# Fitting an antibody to a bacterial mitomycin resistance protein

The antibody Fv in this run covered a largely helical patch of a bacterial mitomycin resistance protein: a helix mixing acidic and nonpolar side chains, the arginine-bearing loop after it, and hydrophobic residues from neighbouring helices. Every structure and binding effect described here was computed rather than measured.

Target: MHPAKVKREHVQRLTDLPNIGPAMAADLQMLGISRPEQLTGRDPYALYDELCAVTATRHDPCVIDVFISVVRFMDGGEARAWWAFTAERKGFLGEG

Starting antibody: VH: QITLKESGPTLVKPTQTLTLTCTFSGFSHRTLGVWDSWIRQPPGKALEWLASILRSGTKLYNPSLKSRLTVTKDTSKNQVVLTMTNMDPVDTATYYCARLSFDPEDYWGQGTLVTVSS VL: DIQMTQSPSSLSTSVGDRVTITCRASQDSKNSLAWYQQKPGKAPKLLIYDASKLQSGVASRFSGSGSGTDFTFTISSLQPEDVATYFCQQLGKYSVTFGQGTKLEIK

A model of the two together, with the target as the first chain:
């Protein structure tokens, strides 16, 4: 769902989450995540590594930004576009 | 800047259990797709992947060797440990640890030759 | 359960020649195929990742192409220092697979 349209009190399905369309929701289900509350406290970088393993594919790094966006949202943060987290991801990967 | 170093016995007897430790030295930038892996190479032969451990702690094993392998990670010591049971002379090989990250780069240890003989 | 078939198993050619090595996967590897160079007594060195992306610091005479199940590694003009064994590597579902290798020699 587009982040500007996300309402926390209406989130019930994965596709109600910011930046999550049907394709990304299917990816989360491959990881054993079928409900939004299962994202609370998860590590976005670990989710990315698992996704690469289960799909036998090295995914675009923006997938990490999407995972950061939804984990932060489930941890109480604002719904934001995934590209708001790109600089943080690059800083994290560059600094160790 | 990151180095990986394999340590453990270089000679084991048939039926013994091999334990190898990979120690990471240097401070690393985080990388995409972190697969901390064990790969072996018999003299003059192809590389054979043994096991990997992901950032999440998920353990992956070569299916043909799975019953003999255990991989563990101790993040407090920066170590990844491989255990391989029931060693046989055909298991004589150079054993490498590697961090298969690809971008920005791959990291490999120098390898350790493990000889299995009486 | 991915199988990797690498061809040829050995190759002897002259300095300056174009070298082509192929790798066939039993299943679609998407863009997760890599090419490694290994010299005797050394660990493998990554040259190409994601089928066609050149690793930093690798000479531009090395290249990779292909998709799906058929992949090609090319040295545009063989140099003496390129004598090595070359391996393809693919990610599978929860697995890593290496090709059997290609020994490259100079006549």
């Amino acid at each position: 769902m587009h982040p500007a349209k996300v309402k926390r009190e209406h989130v019930q399905r994965l596709t109600d989450l910011p930046n999550i369309g049907p394709a990304m929701a299917a990816d989360l289900q491959m990881l054993g995540i079928s409900r939004p509350e299962q994202l609370t406290g998860r590590d976005p970088y670990a989710l990315y590594d698992e996704l690469c393993a289960v799909t036998a594919t090295r995914h675009d790094p923006c997938v990490i930004d999407v995972f950061i966006s939804v984990v932060r949202f489930m941890d109480g943060g604002e719904a934001r576009a995934w590209w708001a987290f790109t600089a943080e991801r690059k800083g994290f990967l560059g600094e160790g | 800047q990151i180095t990986l170093k394999e340590s453990g016995p270089t000679l084991v007897k048939p039926t013994q259990t091999l334990t190898l430790t990979c120690t990471f030295s240097g401070f690393s930038h985080r990388t995409l797709g972190v697969w901390d892996s064990w790969i072996r190479q018999p003299p003059g032969k192809a590389l054979e992947w043994l096991a990997s451990i992901l950032r999440s702690g998920t353990k992956l094993y070569n299916p043909s060797l799975k019953s003999r392998l255990t991989v563990t990670k101790d993040t407090s010591k920066n170590q990844v440990v491989l255990t391989m049971t029931n060693m046989d002379p055909v298991d004589t090989a150079t054993y490498y640890c590697a961090r298969l990250s690809f971008d920005p780069e791959d990291y490999w240890g120098q390898g350790t030759l493990v000889t299995v003989s009486s | 359960d991915i199988q990797m078939t690498q061809s040829p198993s050995s190759l002897s050619t002259s300095v300056g020649d174009r070298v082509t090595i192929t790798c066939r996967a039993s299943q679609d590897s998407k863009n997760s195929l890599a090419w490694y160079q290994q010299k005797p007594g050394k660990a493998p060195k990554l040259l190409i990742y994601d089928a066609s992306k050149l690793q930093s610091g690798v000479a531009s005479r090395f290249s990779g192409s292909g998709s799906g199940t058929d992949f090609t590694f090319t040295i545009s003009s063989l140099q003496p220092e390129d004598v090595a064994t070359y391996f393809c590597q693919q990610l599978g579902k929860y697995s890593v697979t290496f090709g059997q290798g290609t020994k490259l020699e100079i006549k």

Numbering runs sequentially along each chain. Antibody residues are marked heavy or light, and all others belong to the target. Each variant was made from, and compared with, the incumbent, meaning the best design so far.

## The heavy loops along the acidic helix

Heavy R55→I, in CDR-H2, made predicted binding much stronger. The arginine had rested against Y45 and formed a salt bridge with D49, whereas isoleucine met L93 in a shifted pose. Heavy L54 now lay against D49, and heavy L32 gained a backbone hydrogen bond to R58. A compact hydrophobic side chain apparently allowed a fit worth more than the salt bridge. This variant became the incumbent.

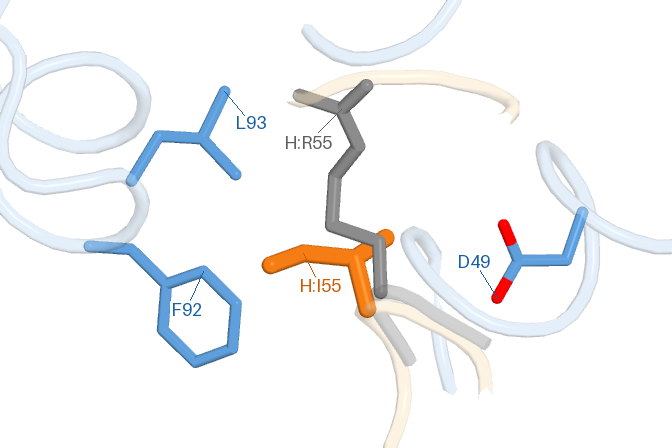
Heavy R55→I near D49, F92 and L93, with the old side chain gray, the new one orange and target residues blue. In every panel, a dashed line is a polar contact in that particular model; only those that persist from model to model count as bonds in the text.

Heavy F102→Y with light Y94→R brought a large predicted loss. In CDR-H3, phenylalanine had covered C52, A53, A56 and T57; tyrosine kept only C52 of these and engaged R58 as the pose moved. The CDR-L3 arginine made a backbone hydrogen bond with A53, where its predecessor had no stable contact. The added hydroxyl may have suited the patch poorly, but neither edit was tested alone.

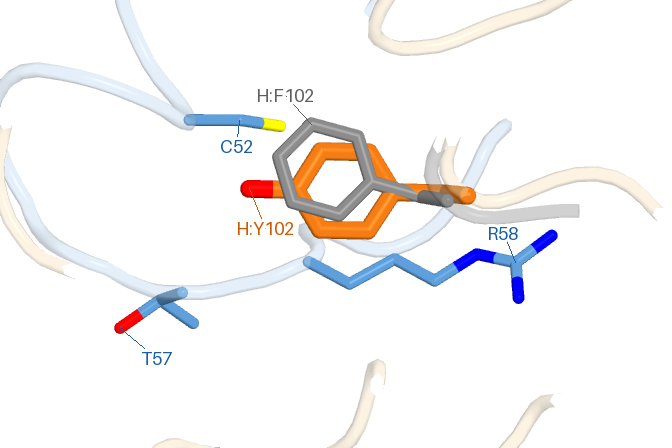
Heavy F102→Y beside C52, T57 and R58, with the old binder overlaid on the new pose.

With heavy T31→H, in CDR-H1, the modelled interaction got weaker. Threonine had hydrogen-bonded to E95, while histidine only grazed R58. The ring probably could not place a donor where the short hydroxyl had been.

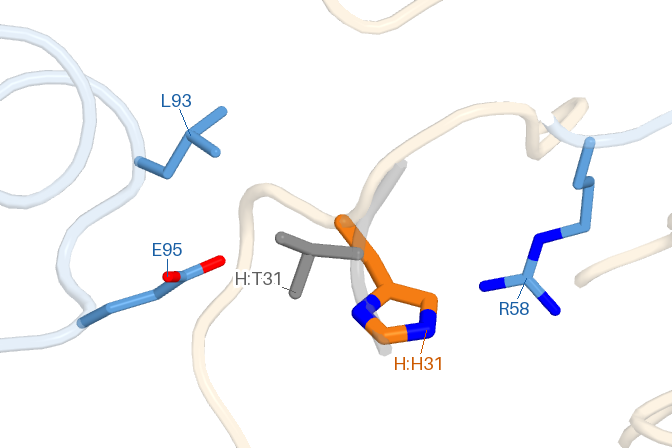
Heavy T31→H with R58, L93 and E95.

Heavy L32→V gave a predicted gain and was carried forward. Valine kept the contacts with Y48, P61 and I64, although this model lacked leucine's L93 contact and backbone bond to R58. Meanwhile heavy I55 reached Y48, suggesting that the shorter side chain let the two loops share the hydrophobic patch more comfortably.

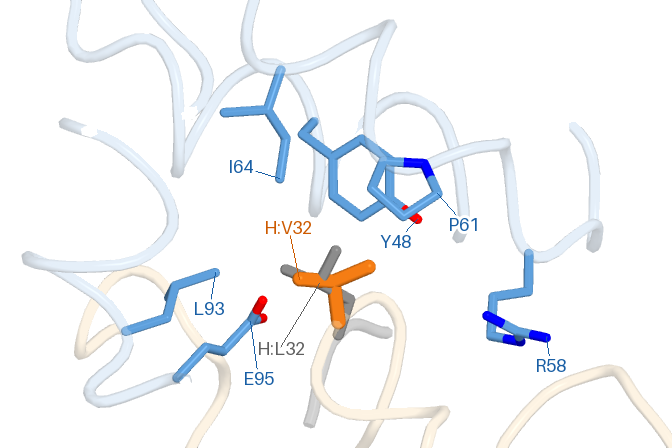
Heavy L32→V among Y48, P61, I64 and L93.

## The light-chain rim and the helix face

Light S32→D, in CDR-L1, was far inferior by the score. Serine had only skimmed A56, and aspartate did little more with A56 and T57. Elsewhere, heavy T31 lost its bond to E95 and heavy D103 its packing against R58. The sparse local contacts did not explain so large an effect.

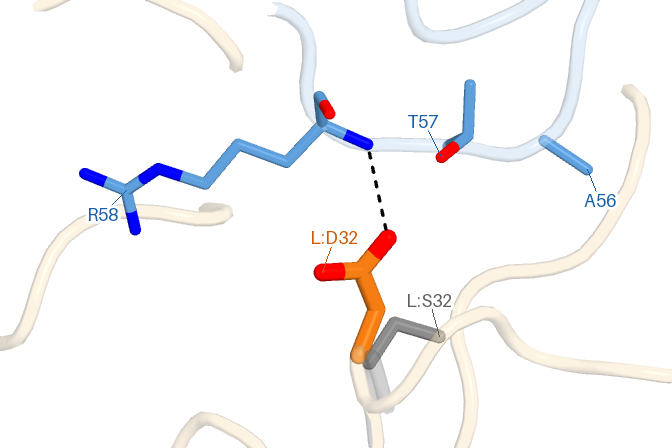
Light S32→D near A56, T57 and R58, with the old binder overlaid on the new pose.

Pairing heavy S56→H with light K30→M left predicted binding much weaker, and no reliable pose emerged. The serine had nestled against Y45 and A46, with both side-chain and backbone hydrogen bonds to D49. The lysine had merely brushed V54, T55 and A56. The heavy edit thus had more to disrupt, though the effects were not separated.

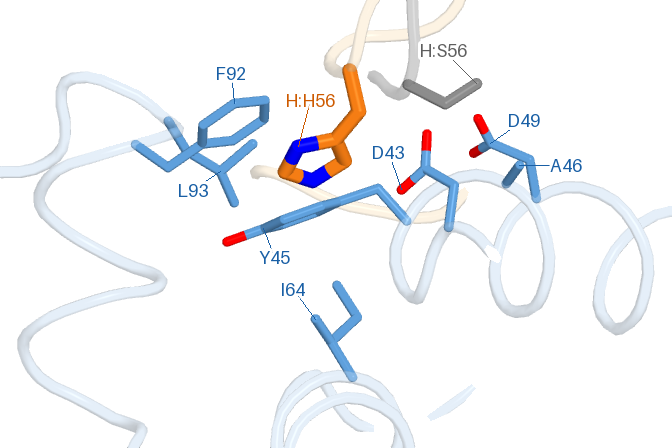
Heavy S56→H placed on the earlier pose, near Y45, A46 and D49.

Heavy F102→L produced a large predicted loss. The ring had spanned C52, A53, A56 and T57, and with leucine the antibody could not be placed confidently. Hydrophobicity alone seemed insufficient, perhaps because a flat ring covers these small residues at the helix end better than a branched chain.

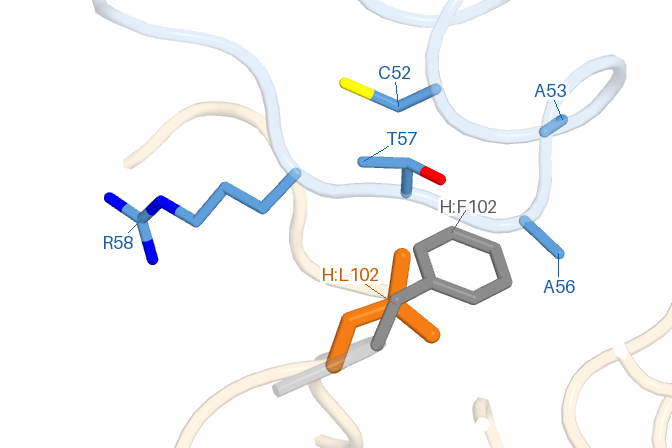
Heavy F102→L with C52, A53, A56 and T57.

After heavy I55→W, the modelled interaction got much weaker. Isoleucine had contacted Y48 and L93; tryptophan instead lay against Y45, A46 and F92, with a backbone bond to D49. The pose shifted, separating heavy V32 from P61 and heavy T31 from E95. The indole was probably too bulky for isoleucine's place.

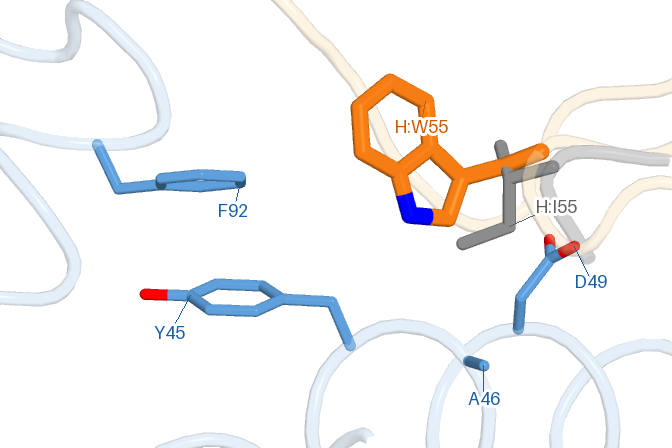
Heavy I55→W near Y45, A46, D49 and F92, with the old binder overlaid on the new pose.

Heavy S56→D was far inferior by the score and yielded no trustworthy pose. It replaced a hydroxyl that had bonded to D49 with a carboxylate, so a lost donor and charge repulsion were both plausible causes.

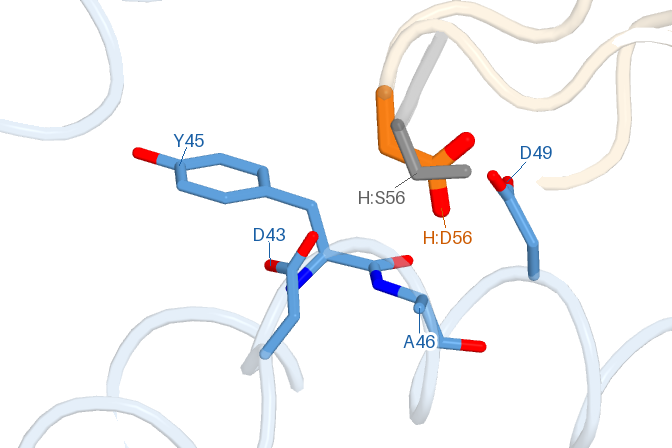
Heavy S56→D placed on the earlier pose, near D43, Y45, A46 and D49.

Heavy I55→R, restoring the starting residue, made predicted binding much weaker. Arginine formed a salt bridge with D43 and touched Y45 and A46, but gave up Y48 and L93. As with tryptophan, the pose moved and CDR-H1 lost contacts with P61 and E95. Again, a salt bridge appeared a poor trade for the hydrophobic fit.

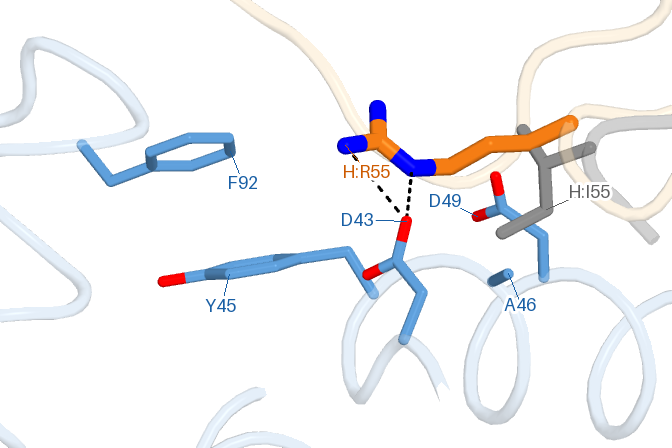
Heavy I55→R near D43, Y45 and A46, with the old binder overlaid on the new pose.

## Around target R58 and D49

Heavy V32→L together with heavy D103→G gave a predicted loss. Leucine recovered L93 and the backbone bond to R58, but heavy I55 left Y48. Glycine erased the aspartate's salt bridge to R58. Since leucine had already fared worse than valine, the cost of glycine itself remained uncertain.

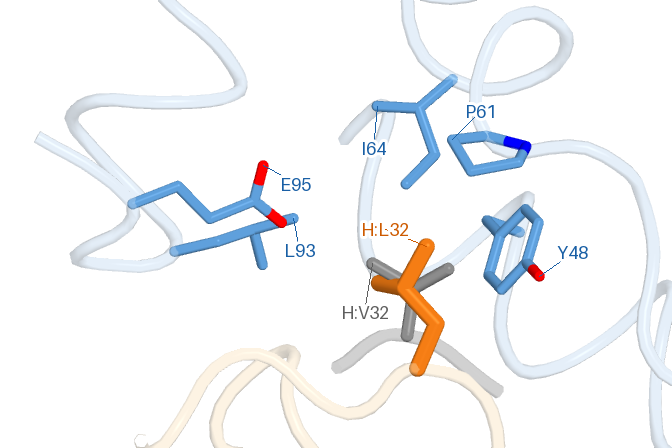
Heavy V32→L among Y48, P61, I64 and L93.

With heavy L54→N and heavy S56→Y, the modelled interaction got much weaker, leaving no dependable pose. Both original residues had contacted D49, leucine through packing and serine through hydrogen bonds. Tyrosine may have crowded the helix, although asparagine could also have contributed.

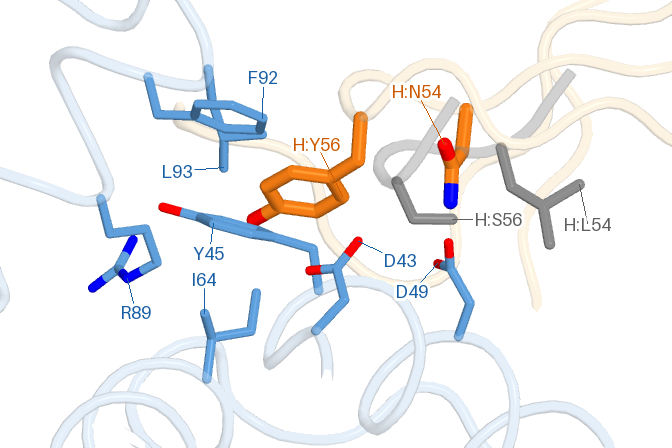
Heavy S56→Y and heavy L54→N placed on the earlier pose, near Y45, D49, F92 and L93.

Heavy D103→F proved far inferior by the score. Phenylalanine lay against Y48, R58 and P61 but could not replace the salt bridge to R58. In the shifted pose heavy V32 lost P61, so the ring may also have competed for a surface that CDR-H1 already covered.

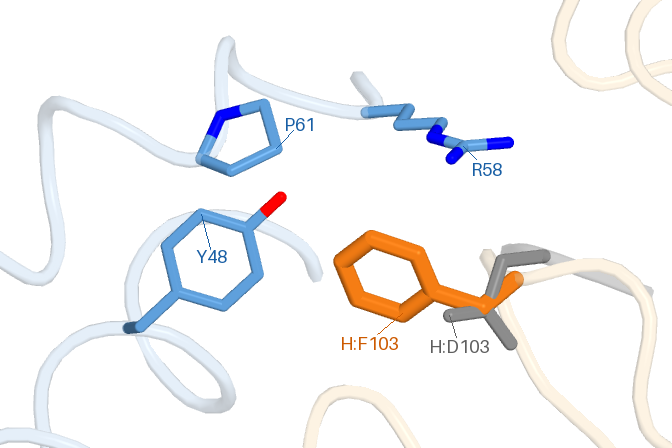
Heavy D103→F near Y48, R58 and P61, with the old binder overlaid on the new pose.

## The C-terminal end of the acidic helix

Light K30→R with light S32→T made predicted binding stronger, and both entered the incumbent. Where lysine had made only glancing contact, arginine hydrogen-bonded to the backbone of A53 and V54 and rested on A56. Carbonyls exposed at a helix end are natural partners for a guanidinium group. Threonine, like serine, hardly reached A56, so arginine was the likelier contributor, though the pair did not prove it.

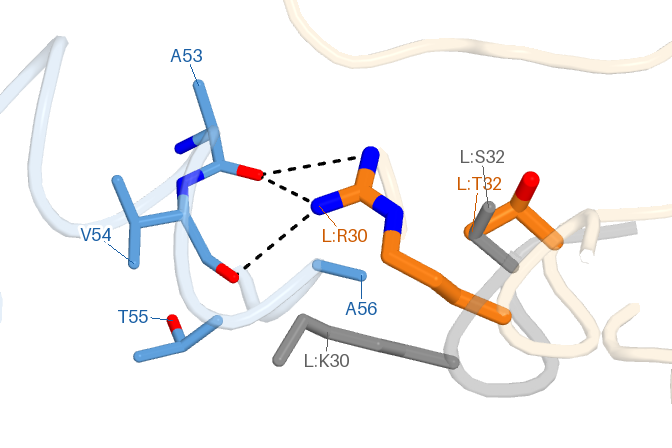
Light K30→R and light S32→T beside A53, V54, T55 and A56.

Heavy F102→I caused a large predicted loss, with no convincing pose. Like leucine, isoleucine apparently could not substitute for the ring's broad coverage of C52, A53, A56 and T57.

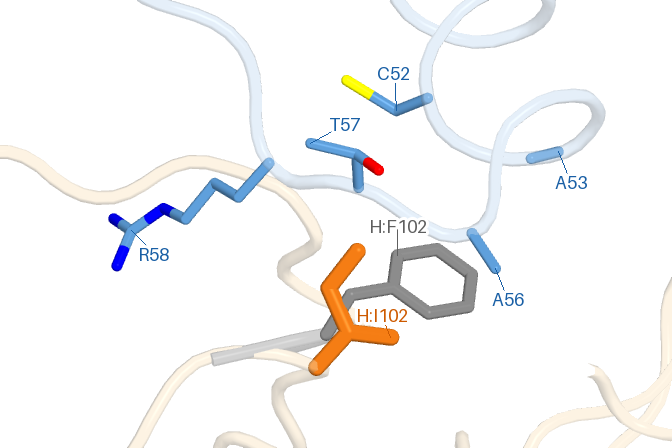
Heavy F102→I placed on the earlier pose, near C52, A53, A56 and T57.

Light R30→L weakened the modelled interaction. Leucine still touched A56 but could not donate the hydrogen bonds to A53 and V54. Because light T32 stayed unchanged, this supported a role for arginine's polar tip beyond simple packing.

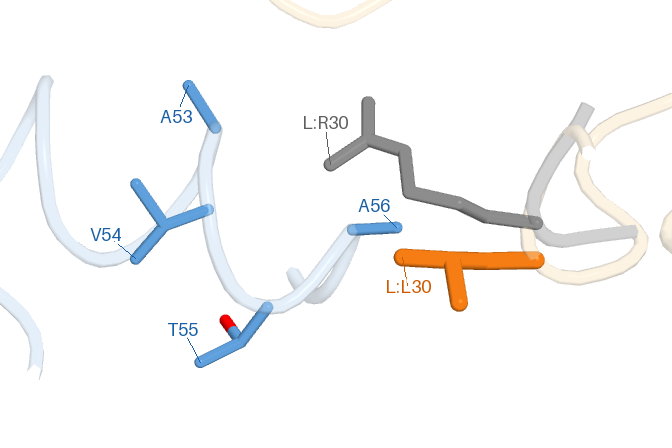
Light R30→L beside A53, V54, T55 and A56.

## Small heavy-chain residues facing the helix

Heavy G33→L with heavy D103→T was far inferior by the score. Glycine had sat just within reach of Y48, C52 and R58, whereas leucine pressed on C52 and R58. Threonine still touched R58 but lacked the salt bridge. The pose shifted, and CDR-H1 lost hydrogen bonds to R58 and E95. Added bulk, lost charge or both could have been responsible.

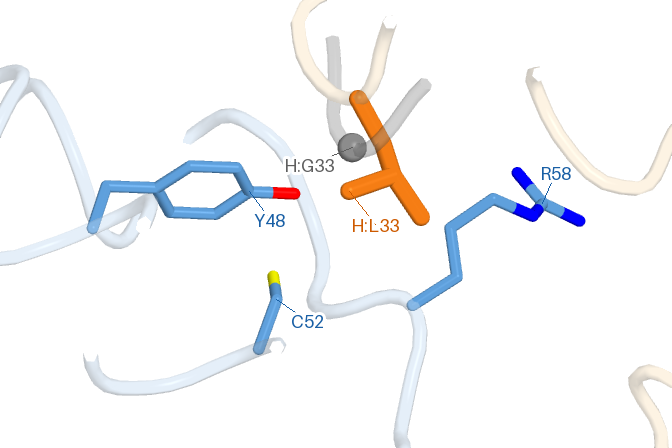
Heavy G33→L with Y48, C52 and R58.

Heavy S56→I left predicted binding much weaker and the pose unresolved. Isoleucine added bulk beside Y45 and A46 and offered no hydroxyl for D49. Every replacement tried here was larger than serine, consistent with a tight site suited to a small donor.

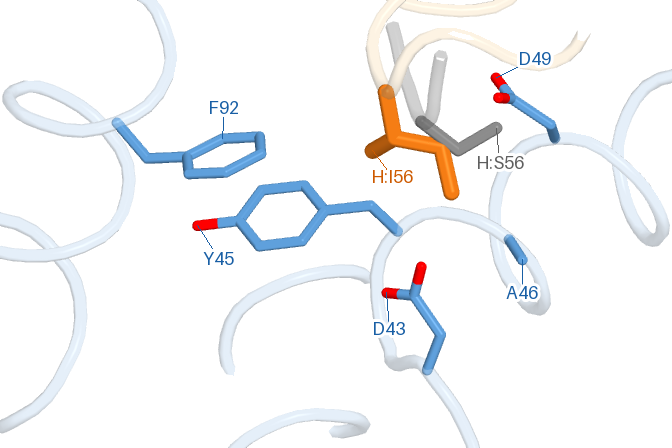
Heavy S56→I placed on the earlier pose, near Y45, A46 and D49.

## The whole interface

The best design carried heavy R55→I, heavy L32→V, light K30→R and light S32→T. Its predicted binding was much stronger than that of the starting antibody, and its interface was modelled with confidence. In this model heavy V32 also touched L93 and made the backbone bond to R58.

Final antibody: VH: QITLKESGPTLVKPTQTLTLTCTFSGFSHRTVGVWDSWIRQPPGKALEWLASILISGTKLYNPSLKSRLTVTKDTSKNQVVLTMTNMDPVDTATYYCARLSFDPEDYWGQGTLVTVSS VL: DIQMTQSPSSLSTSVGDRVTITCRASQDSRNTLAWYQQKPGKAPKLLIYDASKLQSGVASRFSGSGSGTDFTFTISSLQPEDVATYFCQQLGKYSVTFGQGTKLEIK

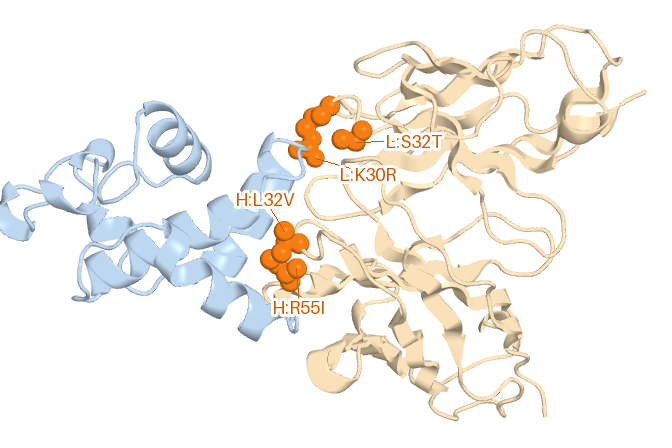
The final complex, with the target pale blue, the antibody pale orange and side chains that differ from the start as orange spheres.

The predictions favored compact hydrophobic residues on the patch formed by Y48, P61, I64 and L93, namely valine at heavy 32 and isoleucine at heavy 55. At the helix end they preferred phenylalanine at heavy 102 for packing, with arginine at light 30 bonding to the target backbone. The preferred polar partners were serine at heavy 56 for D49, threonine at heavy 31 for E95, and aspartate at heavy 103, which joined heavy E105 in pairing with R58.

They disfavored long or bulky residues at heavy 55, larger or acidic ones at heavy 56, aliphatic replacements at heavy 102, phenylalanine at heavy 103 and aspartate at light 32. Once the heavy loops were seated, new contacts that came with a shifted pose consistently accompanied weaker predicted binding.